Scientist: The target is a VOC family protein from Chloroflexota, possibly a single domain of it: MANPVVYFEIGGRGADGLREFYSELFGWNISEAEAASAAGSPYWFVQGEEGGIPGGIIKTDENMPPNYVMFYVQSDDLQATLDKVVSLGGTAVVPPSDIPGGMGQIAVFMDPEKNVIGLHKWNEKG

The starting nanobody, numbered sequentially along its chain, is: QVQLQESGGGLVQAGGSLRLSCKASGIKLELFNTTWYRQAPGKERELVALIRTDGSIKTVDSVKGRFTISRDNVQNTVYLEMNNLKPEDTAVYYCNARLPGPYFNYWGQGTQVTVSS

Structure prediction before any mutation:
């Protein structure tokens, strides 16, 4: 089975404006996330519609790209996926790391063209 | 796990020099935008200098010509060379490593720089 894309992110300096833009354009349900505020960057969750995927909008600052779009691919074994990334000519960037609140793990790699791509694994049920 | 550790701070006379180091473990700093911030007592934290993944840099006007940011990929360390220090440079200096997204924002604990007049 192919690994699905399970989450997207949109970043920009005017993220408040992006929230209004996408809400008006596509009718997205967008709510503020308090966890992202604790990380120092304002963040909004985009609710996944039936047949779609959820996502986020983040306000960028000088130590981030001024704007970006990225996505997260589901993987059951983040380290094995990162090892395969390297064997295929990509670069491992962030090792498997726990997400606060028991939301599973994430990792980050760059493909051979240096696009930044996320990986996500849900916590296993015992 | 990912850790950033600043070092090299201390007490120095005005006109003196210091070299701050930010050593990383768990990530390769060459793959992150790395920034030095500083925060003086009672003031907001401010960006001082930034080195991007492609090696390009930004230095704020108040320290331009006096402070130089650089990266050593072998040592996995980013430096801030501070020359001609002034009392107004007194602050805690923090290292930050950043990628897109809410989870990839790593901070060190800070190192104190005190410049006596």
């Amino acid at each position: 089975m192919a690994n699905p894309v399970v989450y997207f992110e949109i970043g920009g300096r005017g993220a408040d404006g992006l929230r209004e833009f996408y809400s008006e354009l596509f009718g997205w349900n967008i709510s503020e996330a308090e966890a992202a505020s604790a990380a120092g960057s304002p963040y909004w969750f985009v609710q996944g519609e039936e047949g779609g995927i959820p996502g986020g909008i983040i306000k960028t600052d000088e130590n981030m790209p001024p704007n970006y779009v990225m996505f997260y691919v589901q993987s059951d074994d983040l380290q094995a996926t990162l090892d395969k990334v390297v064997s295929l000519g990509g670069t491992a960037v962030v090792p498997p790391s726990d997400i606060p609140g028991g939301m599973g793990q994430i990792a980050v790699f760059m493909d051979p063209e240096k696009n930044v791509i996320g990986l996500h694994k849900w916590n296993e049920k015992g | 796990q990912v850790q950033l550790q600043e070092s090299g701070g201390g007490l120095v006379q005005a006109g003196g020099s210091l070299r701050l180091s930010c050593k990383a473990s768990g990530i390769k700093l060459e793959l992150f935008n790395t920034t030095w911030y500083r925060q003086a007592p009672g003031k907001e934290r401010e960006l001082v200098a930034l080195i991007r993944t492609d090696g390009s840099i930004k230095t704020v006007d108040s320290v331009k010509g006096r402070f130089t940011i650089s990266r050593d990929n072998v040592q996995n360390t980013v430096y801030l060379e501070m020359n001609n220090l002034k009392p107004e440079d007194t602050a805690v200096y923090y290292c930050n490593a950043r990628l897109p997204g809410p989870y990839f924002n790593y901070w060190g604990q800070g190192t104190q720089v005190t410049v006596s007049s």

All structures and binding effects here are computed estimates that await experimental confirmation.

True or false: T35S, at a CDR1 threonine that only grazes the target's N63, is predicted to cost the binder some binding.

Colleague: False; predicted binding is retained. Serine grazes N63 too, so the missing methyl group probably contributes little. The starting design stays.

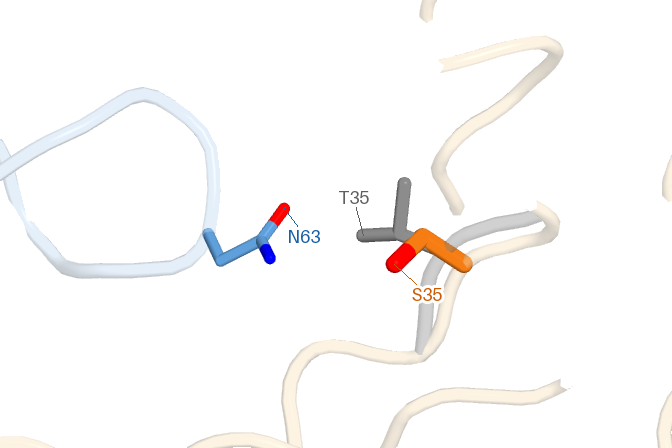
T35S beside the target's N63, with the old side chain gray, the new one orange and target residues blue. Here and below, any dashes link polar atoms that lie close in one sampled model; only those that persist from model to model count as bonds in the text.

Scientist: CDR1's F32 rests against the target's V93 and V94. Is F32A tolerated in the predictions?

Colleague: No, predicted affinity is lost, and the mutation is dropped. The variant has no reliable pose to inspect, but alanine is probably too small to cover this hydrophobic patch.

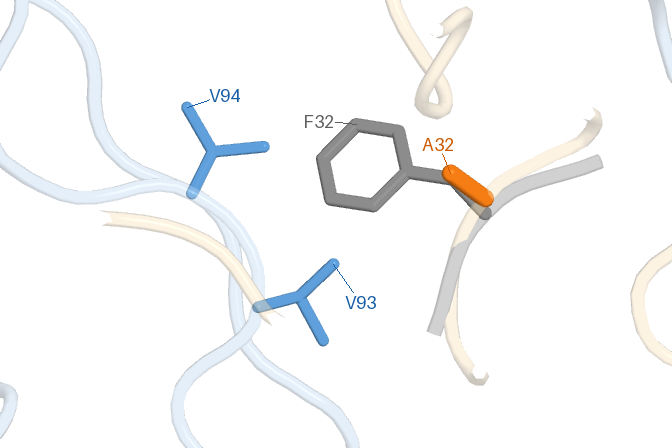
F32A with the target's V93 and V94.

Scientist: CDR3's R98 hydrogen-bonds to the target's S41 and lies against N63 and M64. Assess whether R98Q damages binding.

Colleague: It does; modelled binding suffers, so R98 stays. This variant cannot be placed confidently either. Glutamine may lack the reach to span those residues.

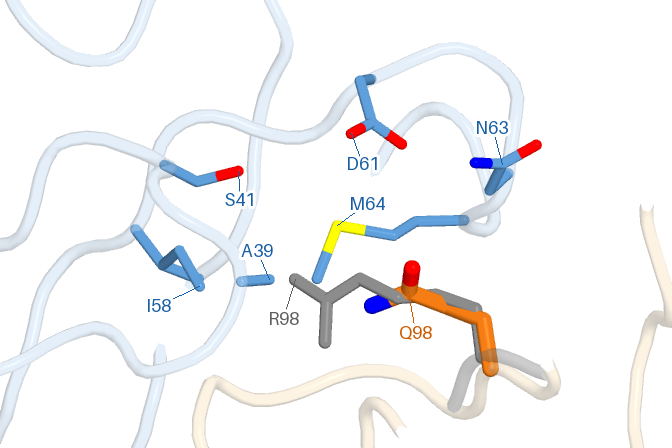
R98Q near the target's S41, N63 and M64.

Scientist: In CDR3, N96 hydrogen-bonds to the target's N63, while Y103 contacts the target's I99, P100 and I106. Does N96Y/Y103F leave affinity unchanged?

Colleague: No, predicted affinity actually increases, making this the best design so far. Y96 packs against N63, and F103 keeps the same hydrophobic partners. The binder's T35 gains a hydrogen bond to N63, and its L99 meets the target's V93. Tighter packing may help, but neither mutation can be credited alone.

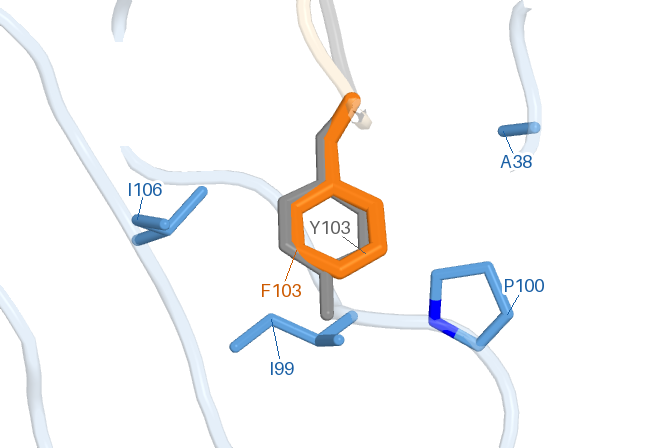
Y103F among the target's I99, P100 and I106.

Scientist: The binder's P100, in CDR3, touches the target's P65 and Y68. Is P100I better, worse or the same as the best design so far?

Colleague: Better in the predictions, and it carries forward. Isoleucine keeps both contacts and reaches the target's M70 and V116, though the binder's F32 loses touch with V94. The larger side chain probably fills hydrophobic space that proline leaves empty.

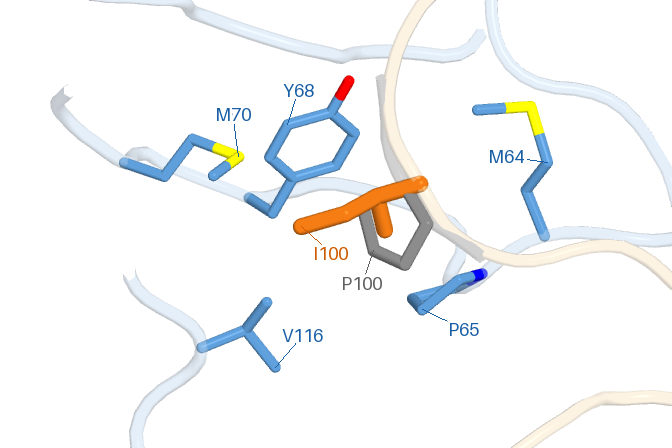
P100I with the target's P65, Y68, M70 and V116.

Scientist: CDR1's N33 and CDR3's Y96 both lie against the target's N63, with N33 also hydrogen-bonding to its backbone. True or false: N33R/Y96E would cost some binding.

Colleague: True, predicted binding falls sharply, and both mutations are discarded. No dependable pose emerges. Two charges may disrupt the fit around N63, but their effects cannot be separated.

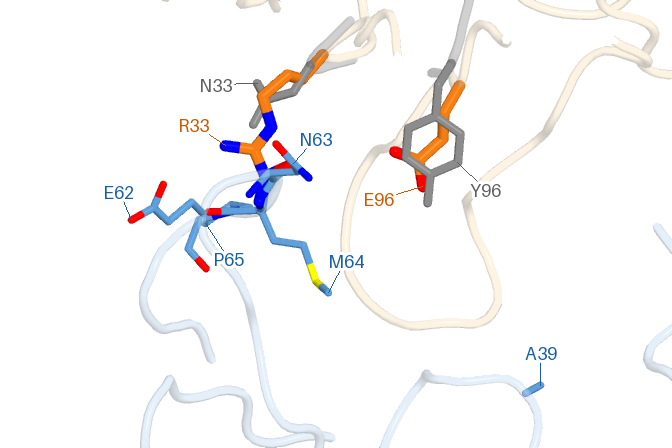
N33R/Y96E around the target's E62, N63 and M64.

Scientist: The binder's I100 contacts the target's P65, Y68, M70 and V116. Is I100L tolerated without loss of affinity?

Colleague: Yes, and computed affinity even improves, giving a new best design so far. Leucine keeps Y68, M70 and V116 but loses P65, so the contacts don't explain the gain. Branching farther from the backbone may suit the site.

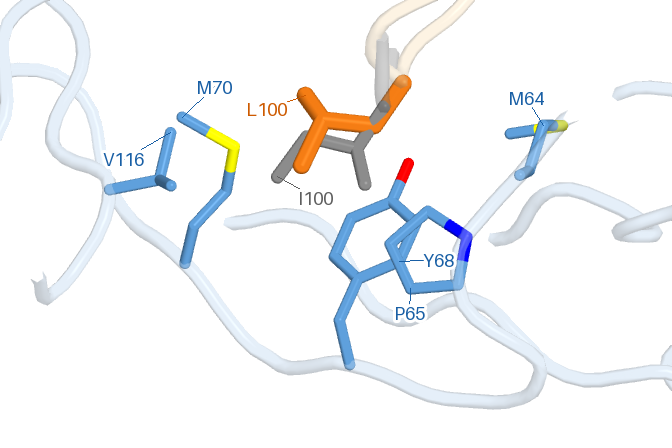
I100L with the target's P65, Y68, M70 and V116.

Scientist: Assess whether Y96Q, replacing the binder's ring against the target's N63, damages binding.

Colleague: It does; predicted binding suffers badly, so Y96 stays. Glutamine hydrogen-bonds to N63, the binder's L100 touches the target's P65, and its N105 bonds to the backbone of the target's A39. Those additions apparently cannot replace the ring's broad packing surface.

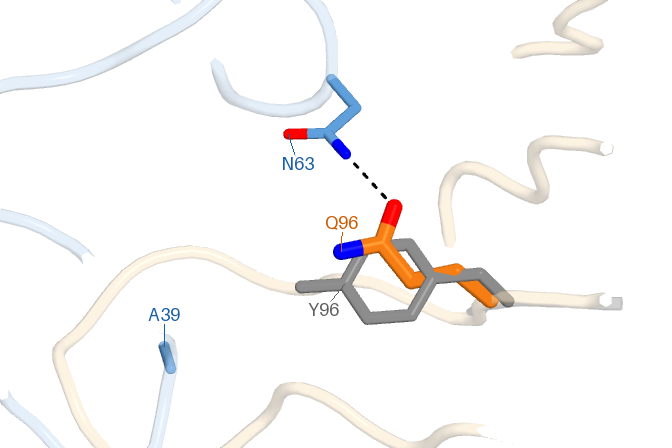
Y96Q near the target's A39 and N63.

Scientist: CDR3's P102 sits against the target's Y43 and I58, with a backbone-to-backbone hydrogen bond to A39. Does P102R leave affinity unchanged?

Colleague: No, predicted affinity rises, and this becomes the best design so far. Arginine trades those A39 and I58 contacts for F45 while keeping Y43, and the binder's L100 regains the target's P65. Its long chain and flat, charged tip plausibly suit the aromatic rings.

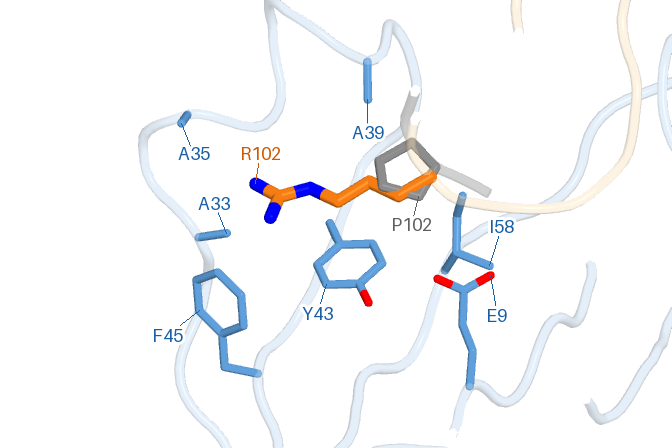
P102R near the target's A39, Y43, F45 and I58.

Scientist: The binder's N33 packs against the target's N63 and hydrogen-bonds to its backbone. How does N33L compare with the best design so far?

Colleague: It is predicted to be much worse, and is dropped. Leucine still touches N63, and the binder's R102 gains a backbone hydrogen bond with the target's E9. But leucine's side chain cannot hydrogen-bond, which probably leaves N63's backbone without a partner.

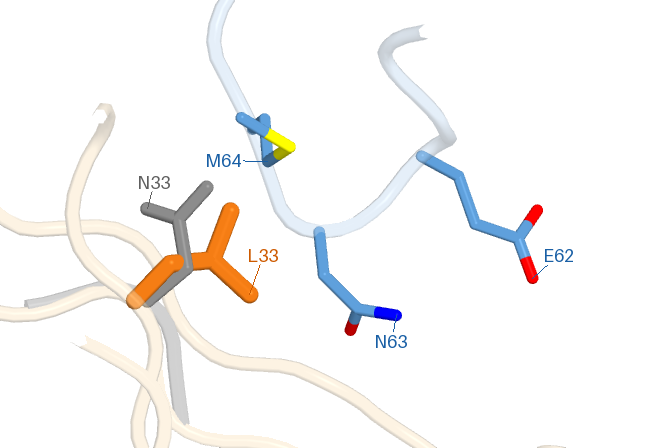
N33L beside the target's E62, N63 and M64.

Scientist: CDR1's I27 only brushes the target's V93 and P95. True or false: I27R would weaken binding.

Colleague: True, the modelled loss is large, so I27 stays. Arginine packs against P95, and the binder's K58 against the target's E62. However, the binder's V2, L47 and F104 lose the target's P95, E62 and Y72, respectively. Such scattered changes suggest that isoleucine supports the loop's shape or the binder's seating.

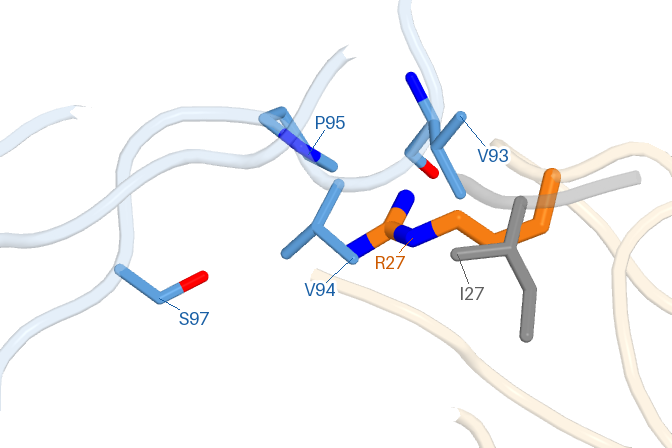
I27R near the target's V93, V94 and P95.

Scientist: CDR3's F104 contacts the target's Y72, V94, I106 and V108. Is F104V tolerated?

Colleague: Yes, with predicted affinity about unchanged, though the best design so far keeps F104. Valine retains only V94, and the binder's L99 loses the target's V93 and V108. The binder's L50 gains contact with the target's E62, and R102 a backbone hydrogen bond with E9. These may compensate, but the contacts don't clearly explain the tolerance.

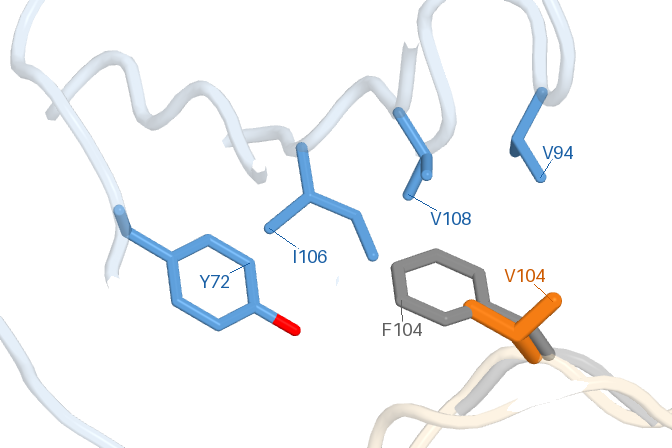
F104V with the target's Y72, V94, I106 and V108.

Scientist: CDR2's R52 hardly meets the target's E62, while the binder's Y96 rests on N63. Assess whether R52F/Y96R damages binding.

Colleague: It does; predicted binding suffers severely, and neither mutation is kept. F52 remains marginal, while R96 touches N63 and forms a salt bridge with the target's D61. The binder's R102 gains its backbone bond with E9, but K58 loses its salt bridge to the target's E62, and L99 its contact with V93. Losing tyrosine is a plausible cause, given Y96Q, though R52F may contribute.

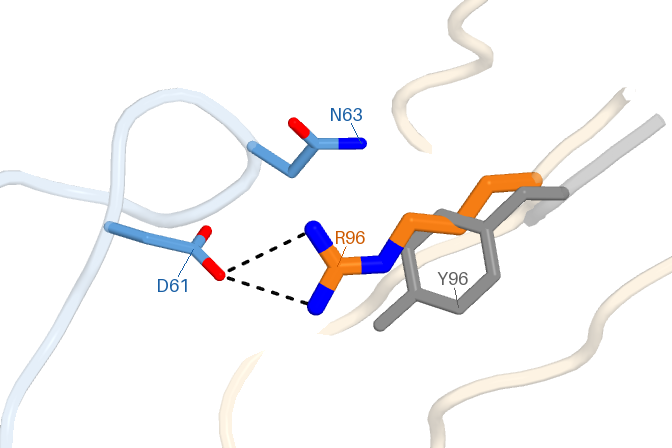
Y96R beside the target's D61 and N63.

Scientist: CDR1's G26 skims the target's V93 and P95. Does G26K leave affinity intact?

Colleague: Yes, computed affinity is intact, with no clear gain, so G26 stays. Lysine skims the same residues, although the binder's F104 loses the target's Y72. This position probably has room at the interface's edge.

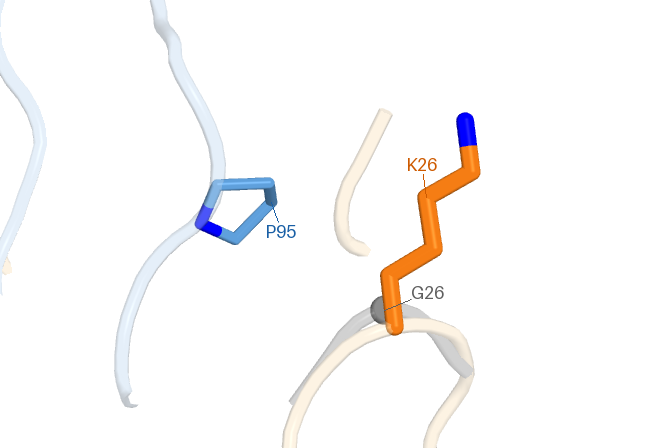
G26K beside the target's P95.

Scientist: The binder's R98 hydrogen-bonds to the target's S41 and contacts N63 and M64. Is R98S better, worse or the same?

Colleague: Far worse in the predictions, so it is discarded. Serine bonds to N63's backbone but loses S41 and M64. The binder's F32 regains the target's V94, while L99 loses V93 and V108. As with glutamine, a shorter, neutral side chain seems unable to do arginine's job.

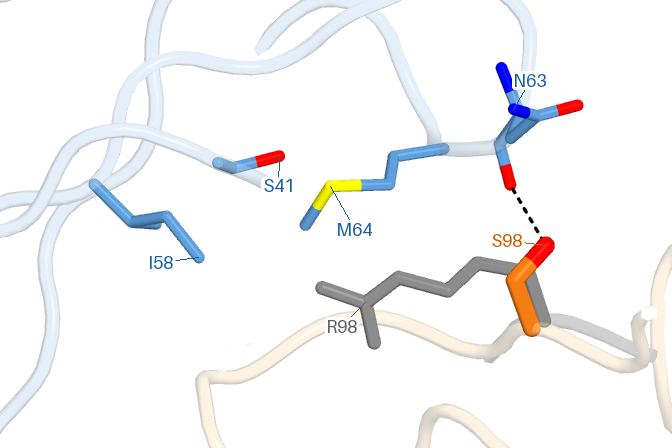
R98S near the target's S41, N63 and M64.

Scientist: Which design is best overall?

Colleague: The one carrying N96Y/P100L/P102R/Y103F, predicted to bind far better than the start, with a confidently modelled interface: QVQLQESGGGLVQAGGSLRLSCKASGIKLELFNTTWYRQAPGKERELVALIRTDGSIKTVDSVKGRFTISRDNVQNTVYLEMNNLKPEDTAVYYCYARLLGRFFNYWGQGTQVTVSS

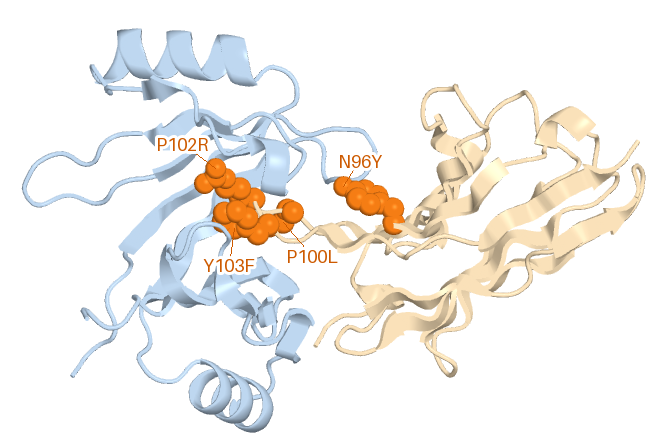
The final complex, with the target pale blue, the binder pale orange and side chains differing from the start as orange spheres.

Scientist: What does this target want from a binder?

Colleague: Around the target's N63, the predictions favor a hydrogen-bonding asparagine at binder position 33, tyrosine at 96, and arginine at 98 reaching to S41. Along the target's strands, they favor phenylalanine at binder position 32 against V93, leucine at 100 against Y68, M70 and V116, and arginine at 102 against Y43 and F45. An aromatic ring at 103 covers the target's I99, P100 and I106, though phenylalanine's advantage there is never isolated.

Binder positions 26, 35 and 104 tolerate the substitutions tried. The predictions argue against shrinking F32 or R98, making N33 hydrophobic, replacing I27 with arginine, or trading Y96's ring for a flexible polar or charged side chain, even one that adds a hydrogen bond or salt bridge.